Fitting a nanobody to a Meiothermus DUF3426 protein

A surface that mixes charged, polar and oily groups poses an awkward chemical problem. Covering its hydrocarbon is generally favorable, but any polar group stripped of water along the way needs a new partner. The site on this DUF3426 domain-containing protein from Meiothermus was such a surface, with arginines and glutamines among valines, prolines and a tryptophan.

The target sequence was: MRLGALILGIFFWLGLGQAQGVVYKLRVTEWSCTPSAGVMIARGTVVNQSGQTLHNVRVNLRVVDKVVTTVNGVPNRRVYGTNSAPIAERSLANGASSRFEVRVRPAQLQGTQCQLWFRSPDIVQIPTRVPGQ

The starting binder, a nanobody (VHH), was: QVQLVESGGGLVQAGGSLRLSCAASGFTFDILFIAWFRRAPGKEREFVAAIEWNDGRTFYTDSVKGRFTISRDHAKNTVSLQMNSLRPEDTAVYYCATLRPNSVPAYWGQGTRVTVSA

In silico complex, binder last:
Amino acid sequence: MRLGALILGIFFWLGLGQAQGVVYKLRVTEWSCTPSAGVMIARGTVVNQSGQTLHNVRVNLRVVDKVVTTVNGVPNRRVYGTNSAPIAERSLANGASSRFEVRVRPAQLQGTQCQLWFRSPDIVQIPTRVPGQ
Amino acid sequence: QVQLVESGGGLVQAGGSLRLSCAASGFTFDILFIAWFRRAPGKEREFVAAIEWNDGRTFYTDSVKGRFTISRDHAKNTVSLQMNSLRPEDTAVYYCATLRPNSVPAYWGQGTRVTVSA
């Protein structure tokens, strides 16, 4: 990826050095996903950086295989459980943070990992930066 | 409802490059992978490349490894396929598809035609 240092009047190379100029609307600042008595519990903090107040945001948790496999050459992860929950703040102002917690009792705990994503009634999948994802 | 819209196809000479794009909208939660498939004239649809939506891990069929690069933009809900060093055998209609958990294909785009001339 060493295209050299091209300085053009408009924009250099194929735009690869400019990460599309798009900013995530939510940012998870910290989170963990730990088992307790057969239940995976995801907890953390999310910050709204969208420029507007977001309402009725929900966190979604998916427990999946840690290791990707293939089926007829196509990649696969099995899913062992999913759940969603509202974040703690019903209305999340721009710049504000909220706690979240969501739990799922997956069919299996061993060999799994947690994945998070966020939605609202208006935005099916809110662009969110999640550490470790 | 989920909609996938491919773009970027066209006619290119062997050795050239094209960049395909897949814009996802509508029902996009539970997407595990977004993938590209292709169908050459007279052949069945075959897997080309996939990217895991959450973790960004990539997978390629052997014939395109090192020449094609799949990438995603979480903020724009798009997936791109950069195709370099194109060969006539890469000629096909390229389809974007979502893979649901447990490898269940769920939604397909309409396809974009790529023609590589000798």
């Amino acid at each position: 990826m060493r295209l050299g240092a091209l300085i053009l009047g408009i924009f250099f190379w194929l735009g690869l050095g400019q990460a599309q100029g798009v900013v995530y609307k939510l940012r998870v600042t910290e989170w963990s996903c730990t088992p307790s008595a057969g239940v995976m519990i995801a907890r953390g903090t999310v910050v709204n950086q969208s420029g507007q107040t977001l309402h009725n945001v929900r966190v979604n948790l998916r427990v999946v295989d840690k290791v990707v496999t293939t089926v007829n050459g196509v990649p696969n992860r099995r899913v062992y459980g999913t759940n969603s929950a509202p974040i703690a703040e019903r209305s999340l102002a721009n710049g504000a943070s909220s706690r979240f917690e969501v739990r799922v009792r997956p069919a299996q705990l061993q060999g799994t990992q947690c994945q998070l994503w966020f939605r609202s009634p208006d935005i099916v999948q809110i662009p969110t930066r999640v550490p470790g994802q | 409802q989920v909609q996938l819209v491919e773009s970027g196809g066209g006619l290119v000479q062997a050795g050239g490059s094209l960049r395909l794009s897949c814009a996802a909208s509508g029902f996009t939660f539970d997407i595990l992978f977004i993938a590209w498939f292709r169908r050459a004239p007279g052949k069945e649809r075959e897997f080309v490349a996939a990217i895991e939506w959450n973790d960004g891990r990539t997978f390629y069929t052997d014939s395109v490894k090192g020449r094609f690069t799949i990438s995603r933009d979480h903020a724009k809900n798009t997936v791109s396929l950069q195709m370099n060093s194109l060969r006539p055998e890469d000629t096909a209609v390229y389809y974007c598809a979502t893979l649901r958990p447990n490898s269940v294909p769920a939604y397909w785009g309409q396809g974009t035609r790529v023609t590589v001339s000798a």

None of these binders was made or assayed, so all structures and binding effects are predictions. Residues are numbered sequentially along each chain, not by an antibody scheme. Each candidate was built from the best design so far and compared with it, and all mutations were in the binder.

Candidate 1 was F29S+E52D. In CDR1, F29 had rested against target W117, R119 and V124. In CDR2, E52 had lain along target R77, forming a salt bridge with it and a hydrogen bond with Q115. The pair scored far above the starting design and was carried forward. S29 had no stable contact, while D52 kept the salt bridge and hydrogen bond. The backbones of binder I31 and N54 also gained hydrogen bonds to target R62 and Q133, respectively. The smaller side chains may have let the loops settle closer, although neither mutation was tried alone.

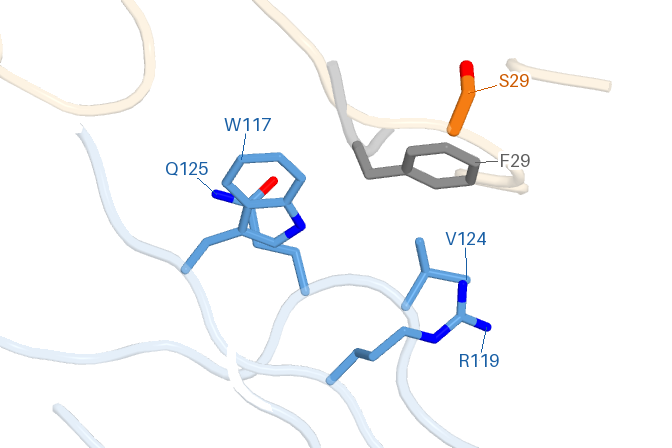
F29S beside target W117, R119, V124 and Q125, with the old side chain in gray, the new one in orange and target residues in blue. The close-ups each come from a single predicted structure, whose polar contacts are dashed; a bond that most other predictions lack is treated as absent in the text.

Candidate 2 combined F33W+D52Y+S103L. F33 in CDR1 had touched target P75 and R77, and D52 had paired with R77 and Q115. S103 in CDR3 had met target V74 and hydrogen-bonded to the P75 backbone. The combination was predicted to impair binding severely and was dropped. No reliable pose emerged, so its contacts were unknown. Losing the acid while enlarging all three side chains plausibly spoiled the fit.

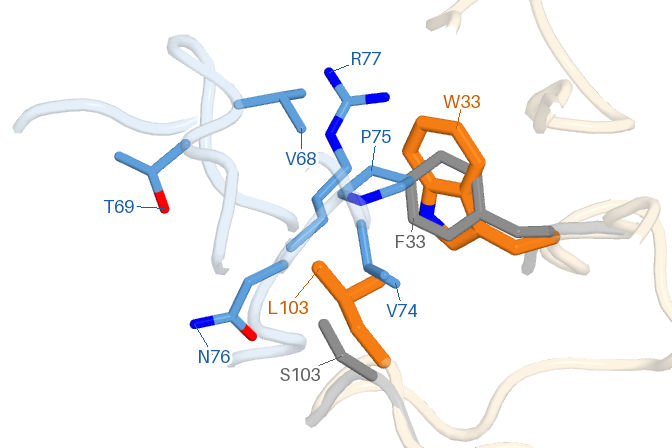
S103L and F33W, with the variant laid onto the earlier design's pose, near target V68, V74, P75, N76 and R77.

Candidate 3 carried S103L alone, replacing the serine that touched target V74 and bonded to the P75 backbone. It scored below the best design so far and was set aside. Leucine reached target V71 and N76 but lacked the hydrogen bond, and binder L99 lost contact with target P75. The longer side chain may have been difficult to accommodate here.

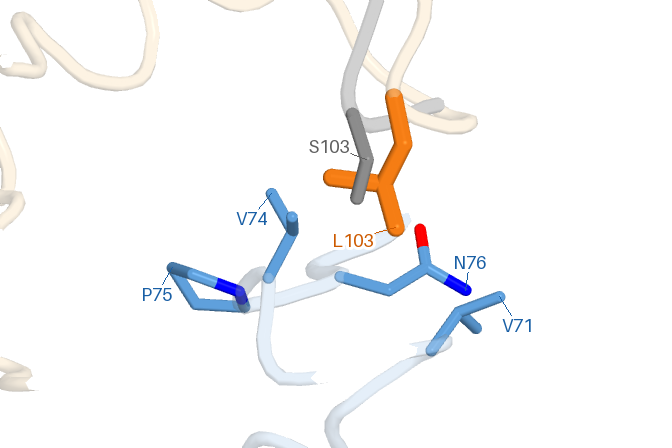
S103L among target V71, V74, P75 and N76.

Candidate 4 introduced D30G+W53Y+R57Y. D30 in CDR1 had grazed target R62. In CDR2, W53 had leaned on and hydrogen-bonded to target Q125, while R57 had bonded to the target's K66 backbone, touched V68 and sat near R77. The set was predicted to be neutral and was not kept. G30 bonded to target R62 through its backbone, and Y53 and Y57 lay against target Q125 and V68, respectively. Gains, including relief from a like charge, may have offset the lost hydrogen bonds.

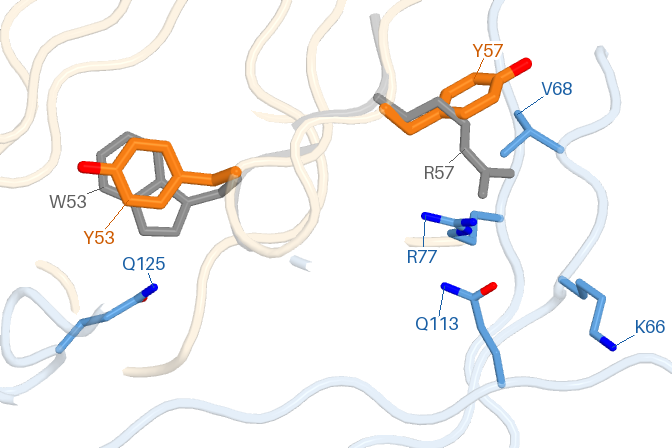
R57Y and W53Y with target K66, V68, R77, Q113 and Q125.

Candidate 5 made the CDR2 mutation N54I. The asparagine had hydrogen-bonded to target R62, touched Q115 and bonded through its backbone to Q133. This mutation was predicted to improve binding and joined the best design so far. Isoleucine nestled against target Q115 and W117. Covering part of the tryptophan with hydrocarbon was probably worth more than the polar contacts given up, since water competes for exposed hydrogen bonds.

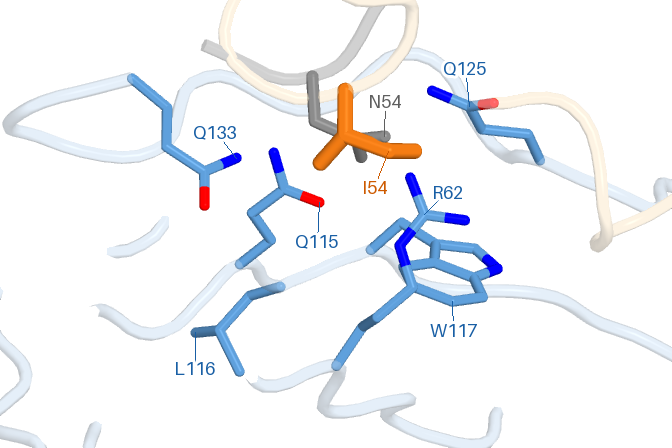
N54I near target R62, Q115, W117 and Q133.

Candidate 6 was P101A, at a CDR3 proline that had rested on target V79. It scored about level with the best design so far, and proline stayed. Alanine only brushed target R77 and V79, while binder L32 picked up contact with V79. Either the ring contributed little or the leucine made up for it.

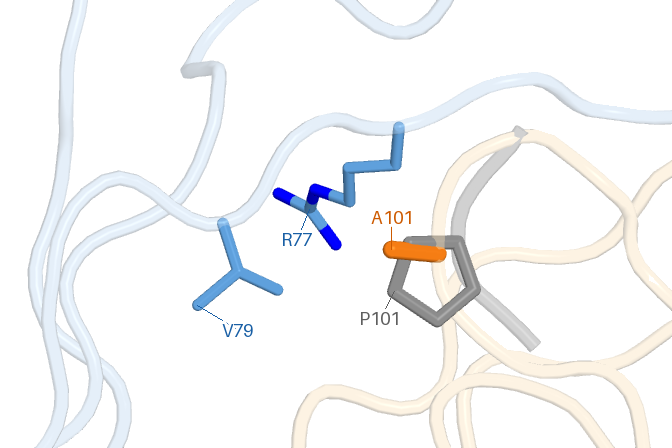
P101A beside target R77 and V79.

Candidate 7 placed D55Y in CDR2. The aspartate had formed a salt bridge with target R77, hydrogen-bonded to Q113 and Q115, and touched Q133. The mutation was predicted to be strongly deleterious and was rejected. Tyrosine lay against target Q113, Q115 and Q133 and bonded to the C114 backbone, but the salt bridge vanished, as did the bond from binder D52 to target Q115. Aromatic packing apparently could not replace this charged, polar network.

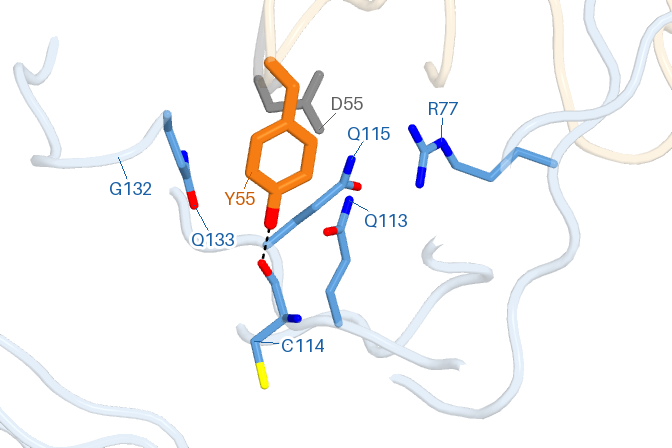
D55Y with target R77, Q113, C114, Q115 and Q133.

Candidate 8 spanned all three CDRs with L32I+R57S+N102G. L32 had touched target R77, and R57 had bonded to the target's K66 backbone while holding its positive charge near R77. The N102 backbone had hydrogen-bonded to target N76. Together the mutations were predicted to boost binding, and all were retained. I32 and G102 preserved the old contacts, S57 only skimmed target R77, and binder S103 gained a bond to the target's V74 backbone. Less repulsion between arginines was a plausible reason, but the effect could not be assigned to one mutation.

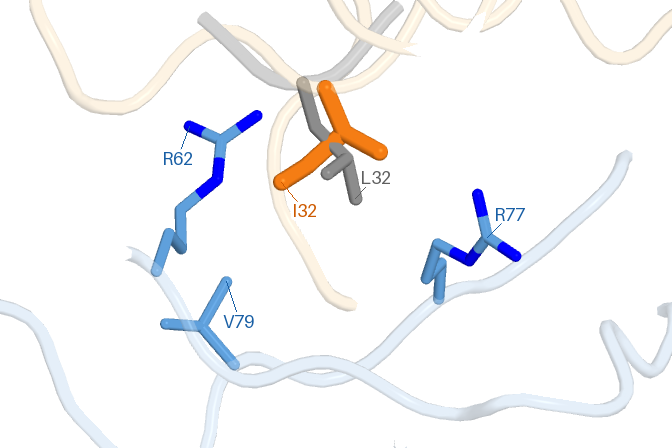
L32I near target R62, R77 and V79.

Candidate 9 was S29F+P105T. The S29 backbone had hydrogen-bonded to target R62, whereas P105 in CDR3 had no lasting contact. Predicted binding was essentially unchanged, and the pair was left behind. F29 kept the backbone bond and added contact with target W117, V124 and Q125, while T105 remained unengaged. Unless the two effects cancelled, a large side chain at position 29 mattered little at this stage.

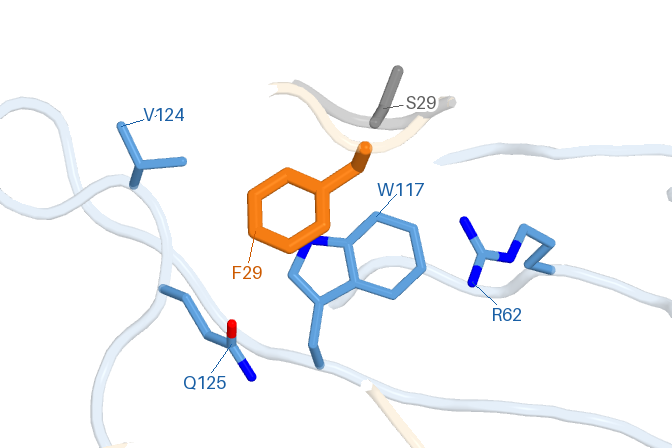
S29F with target R62, W117, V124 and Q125.

Candidate 10 paired D52H+S103Y. D52 had held target R77 by a salt bridge and Q115 by a hydrogen bond. S103 had touched target V74 and bonded to the V74 and P75 backbones. This candidate scored far below the best design so far and was discarded. It could not be placed on the target with confidence, so lost negative charge and added bulk remained only possible explanations.

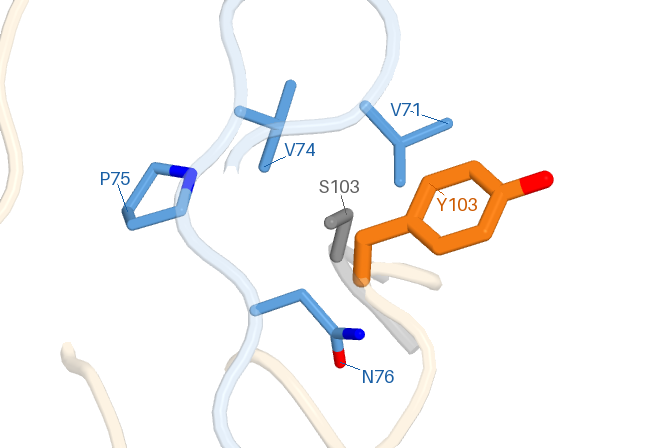
S103Y beside target V71, V74, P75 and N76.

Candidate 11 carried I54N, changing the isoleucine that lay against target Q115 and W117 and bonded through its backbone to Q133. The reversal was predicted to diminish binding, so isoleucine stayed. Asparagine recovered its bond to target R62 and still touched Q115, but left W117. Binder W53 and D55 also lost hydrogen bonds to target Q125 and Q115, respectively. As in candidate 5, a hydrophobic side chain seemed to suit this spot.

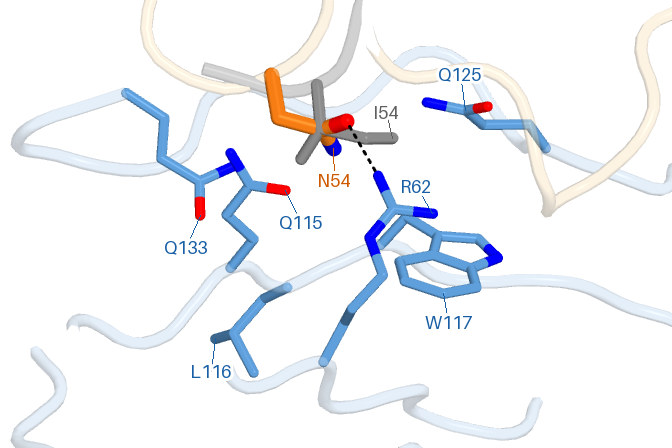
I54N among target R62, Q115, W117, Q125 and Q133.

Candidate 12 introduced I31N+I54E. The backbone of I31 in CDR1 had bonded to target R62, and I54 had contacted target Q115, W117 and Q133. The pair was predicted to impair binding greatly and was not adopted. N31 merely grazed target Q115 and Q133, E54 rested only on Q133, and binder D52 lost its bond to target Q115. Replacing both hydrophobic side chains, and adding an acid near binder D52 and D55, may have unsettled the loops.

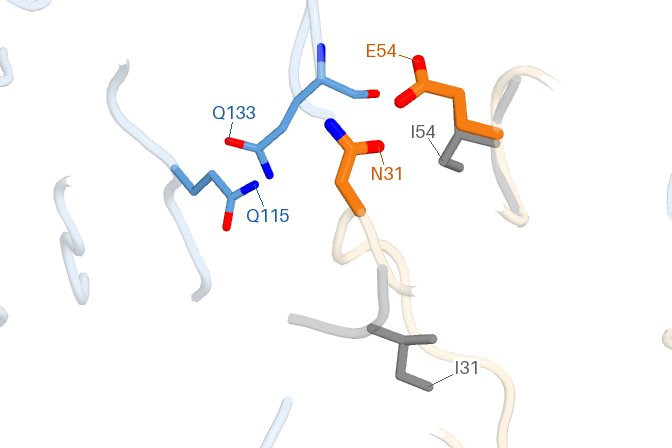
I54E and I31N near target Q115 and Q133, with the old binder laid onto the new pose.

Candidate 13 was S57T+L99I. S57 had made glancing contact with target R77, as had L99 in CDR3 with target V74 and P75. The result scored on a par with the best design so far and was not taken forward. Each new side chain packed more fully against the same partners, but binder F47 lost contact with target V74. The packing may have been redistributed with little net benefit.

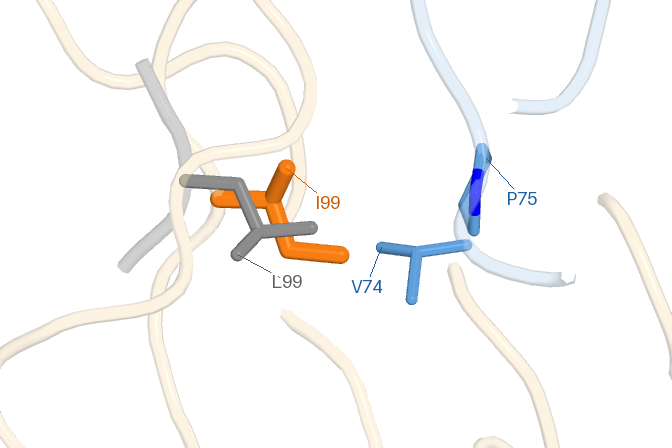
L99I beside target V74 and P75.

Candidate 14 made the single mutation S103V, at the serine bonded to the backbones of target V74 and P75. It was predicted to be neutral, and serine remained. Valine gave up those bonds and fitted against target V71, V74 and N76. The hydrogen bonds thus seemed replaceable by compact packing, a trade that the longer leucine had not managed in an earlier design.

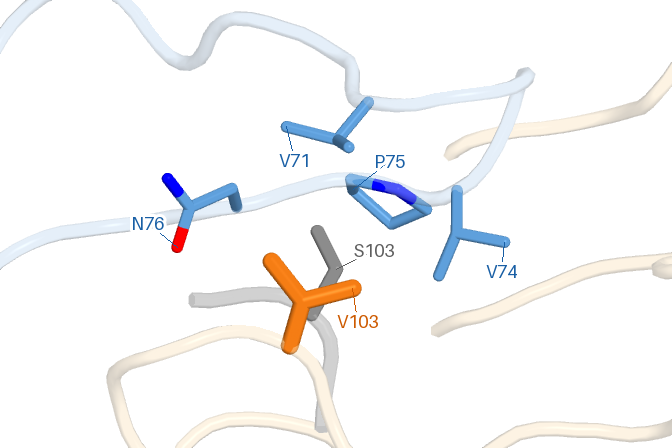
S103V with target V71, V74, P75 and N76.

Candidate 15 combined D52T+W53H+S103Y. D52 had engaged target R77 and Q115, W53 had hydrogen-bonded to target Q125, and S103 had bonded to the target backbone at V74 and P75. The set was predicted to diminish binding sharply and was dropped. T52 hardly reached the aspartate's partners, H53 kept the Q125 bond, and Y103 lay against target V71, V74 and N76. The missing salt bridge was a likely contributor, though the tyrosine's bulk could also have mattered.

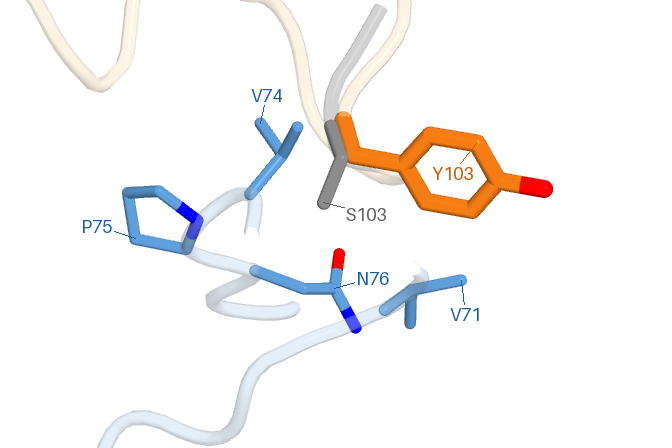
S103Y among target V71, V74, P75 and N76.

The best design overall was candidate 8, which carried F29S+L32I+E52D+N54I+R57S+N102G. It scored far above the start, and its interface was modelled with confidence.

Its sequence was: QVQLVESGGGLVQAGGSLRLSCAASGFTSDIIFIAWFRRAPGKEREFVAAIDWIDGSTFYTDSVKGRFTISRDHAKNTVSLQMNSLRPEDTAVYYCATLRPGSVPAYWGQGTRVTVSA

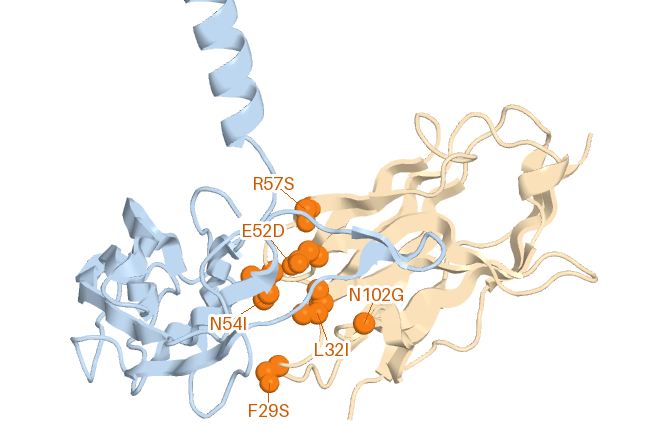
The whole final complex, with the target in pale blue, the binder in pale orange and side chains that differ from the start as orange spheres.

Against this target, the predictions favored short acids at binder positions 52 and 55, both pairing with target R77 and hydrogen-bonding to nearby glutamine. The evidence was more direct for D55, because position 52 never changed alone. Between them, they favored hydrophobic isoleucine at 54, against target Q115 and W117. At 103, a compact serine or valine suited the stretch around target V74.

In the final model, binder F33, F37, F47, A50 and F59 together covered the oily patch of target V68, V74 and P75. Backbone bonds joined binder S29 and I31 to target R62, and binder G102 to target N76.

The predictions argued against removing either acid, making position 54 polar or putting a long side chain at 103. More tentatively, they disfavored a positive charge at binder position 57, beside target R77. Extra packing at positions 29 and 99 brought no clear predicted gain in the combinations tried.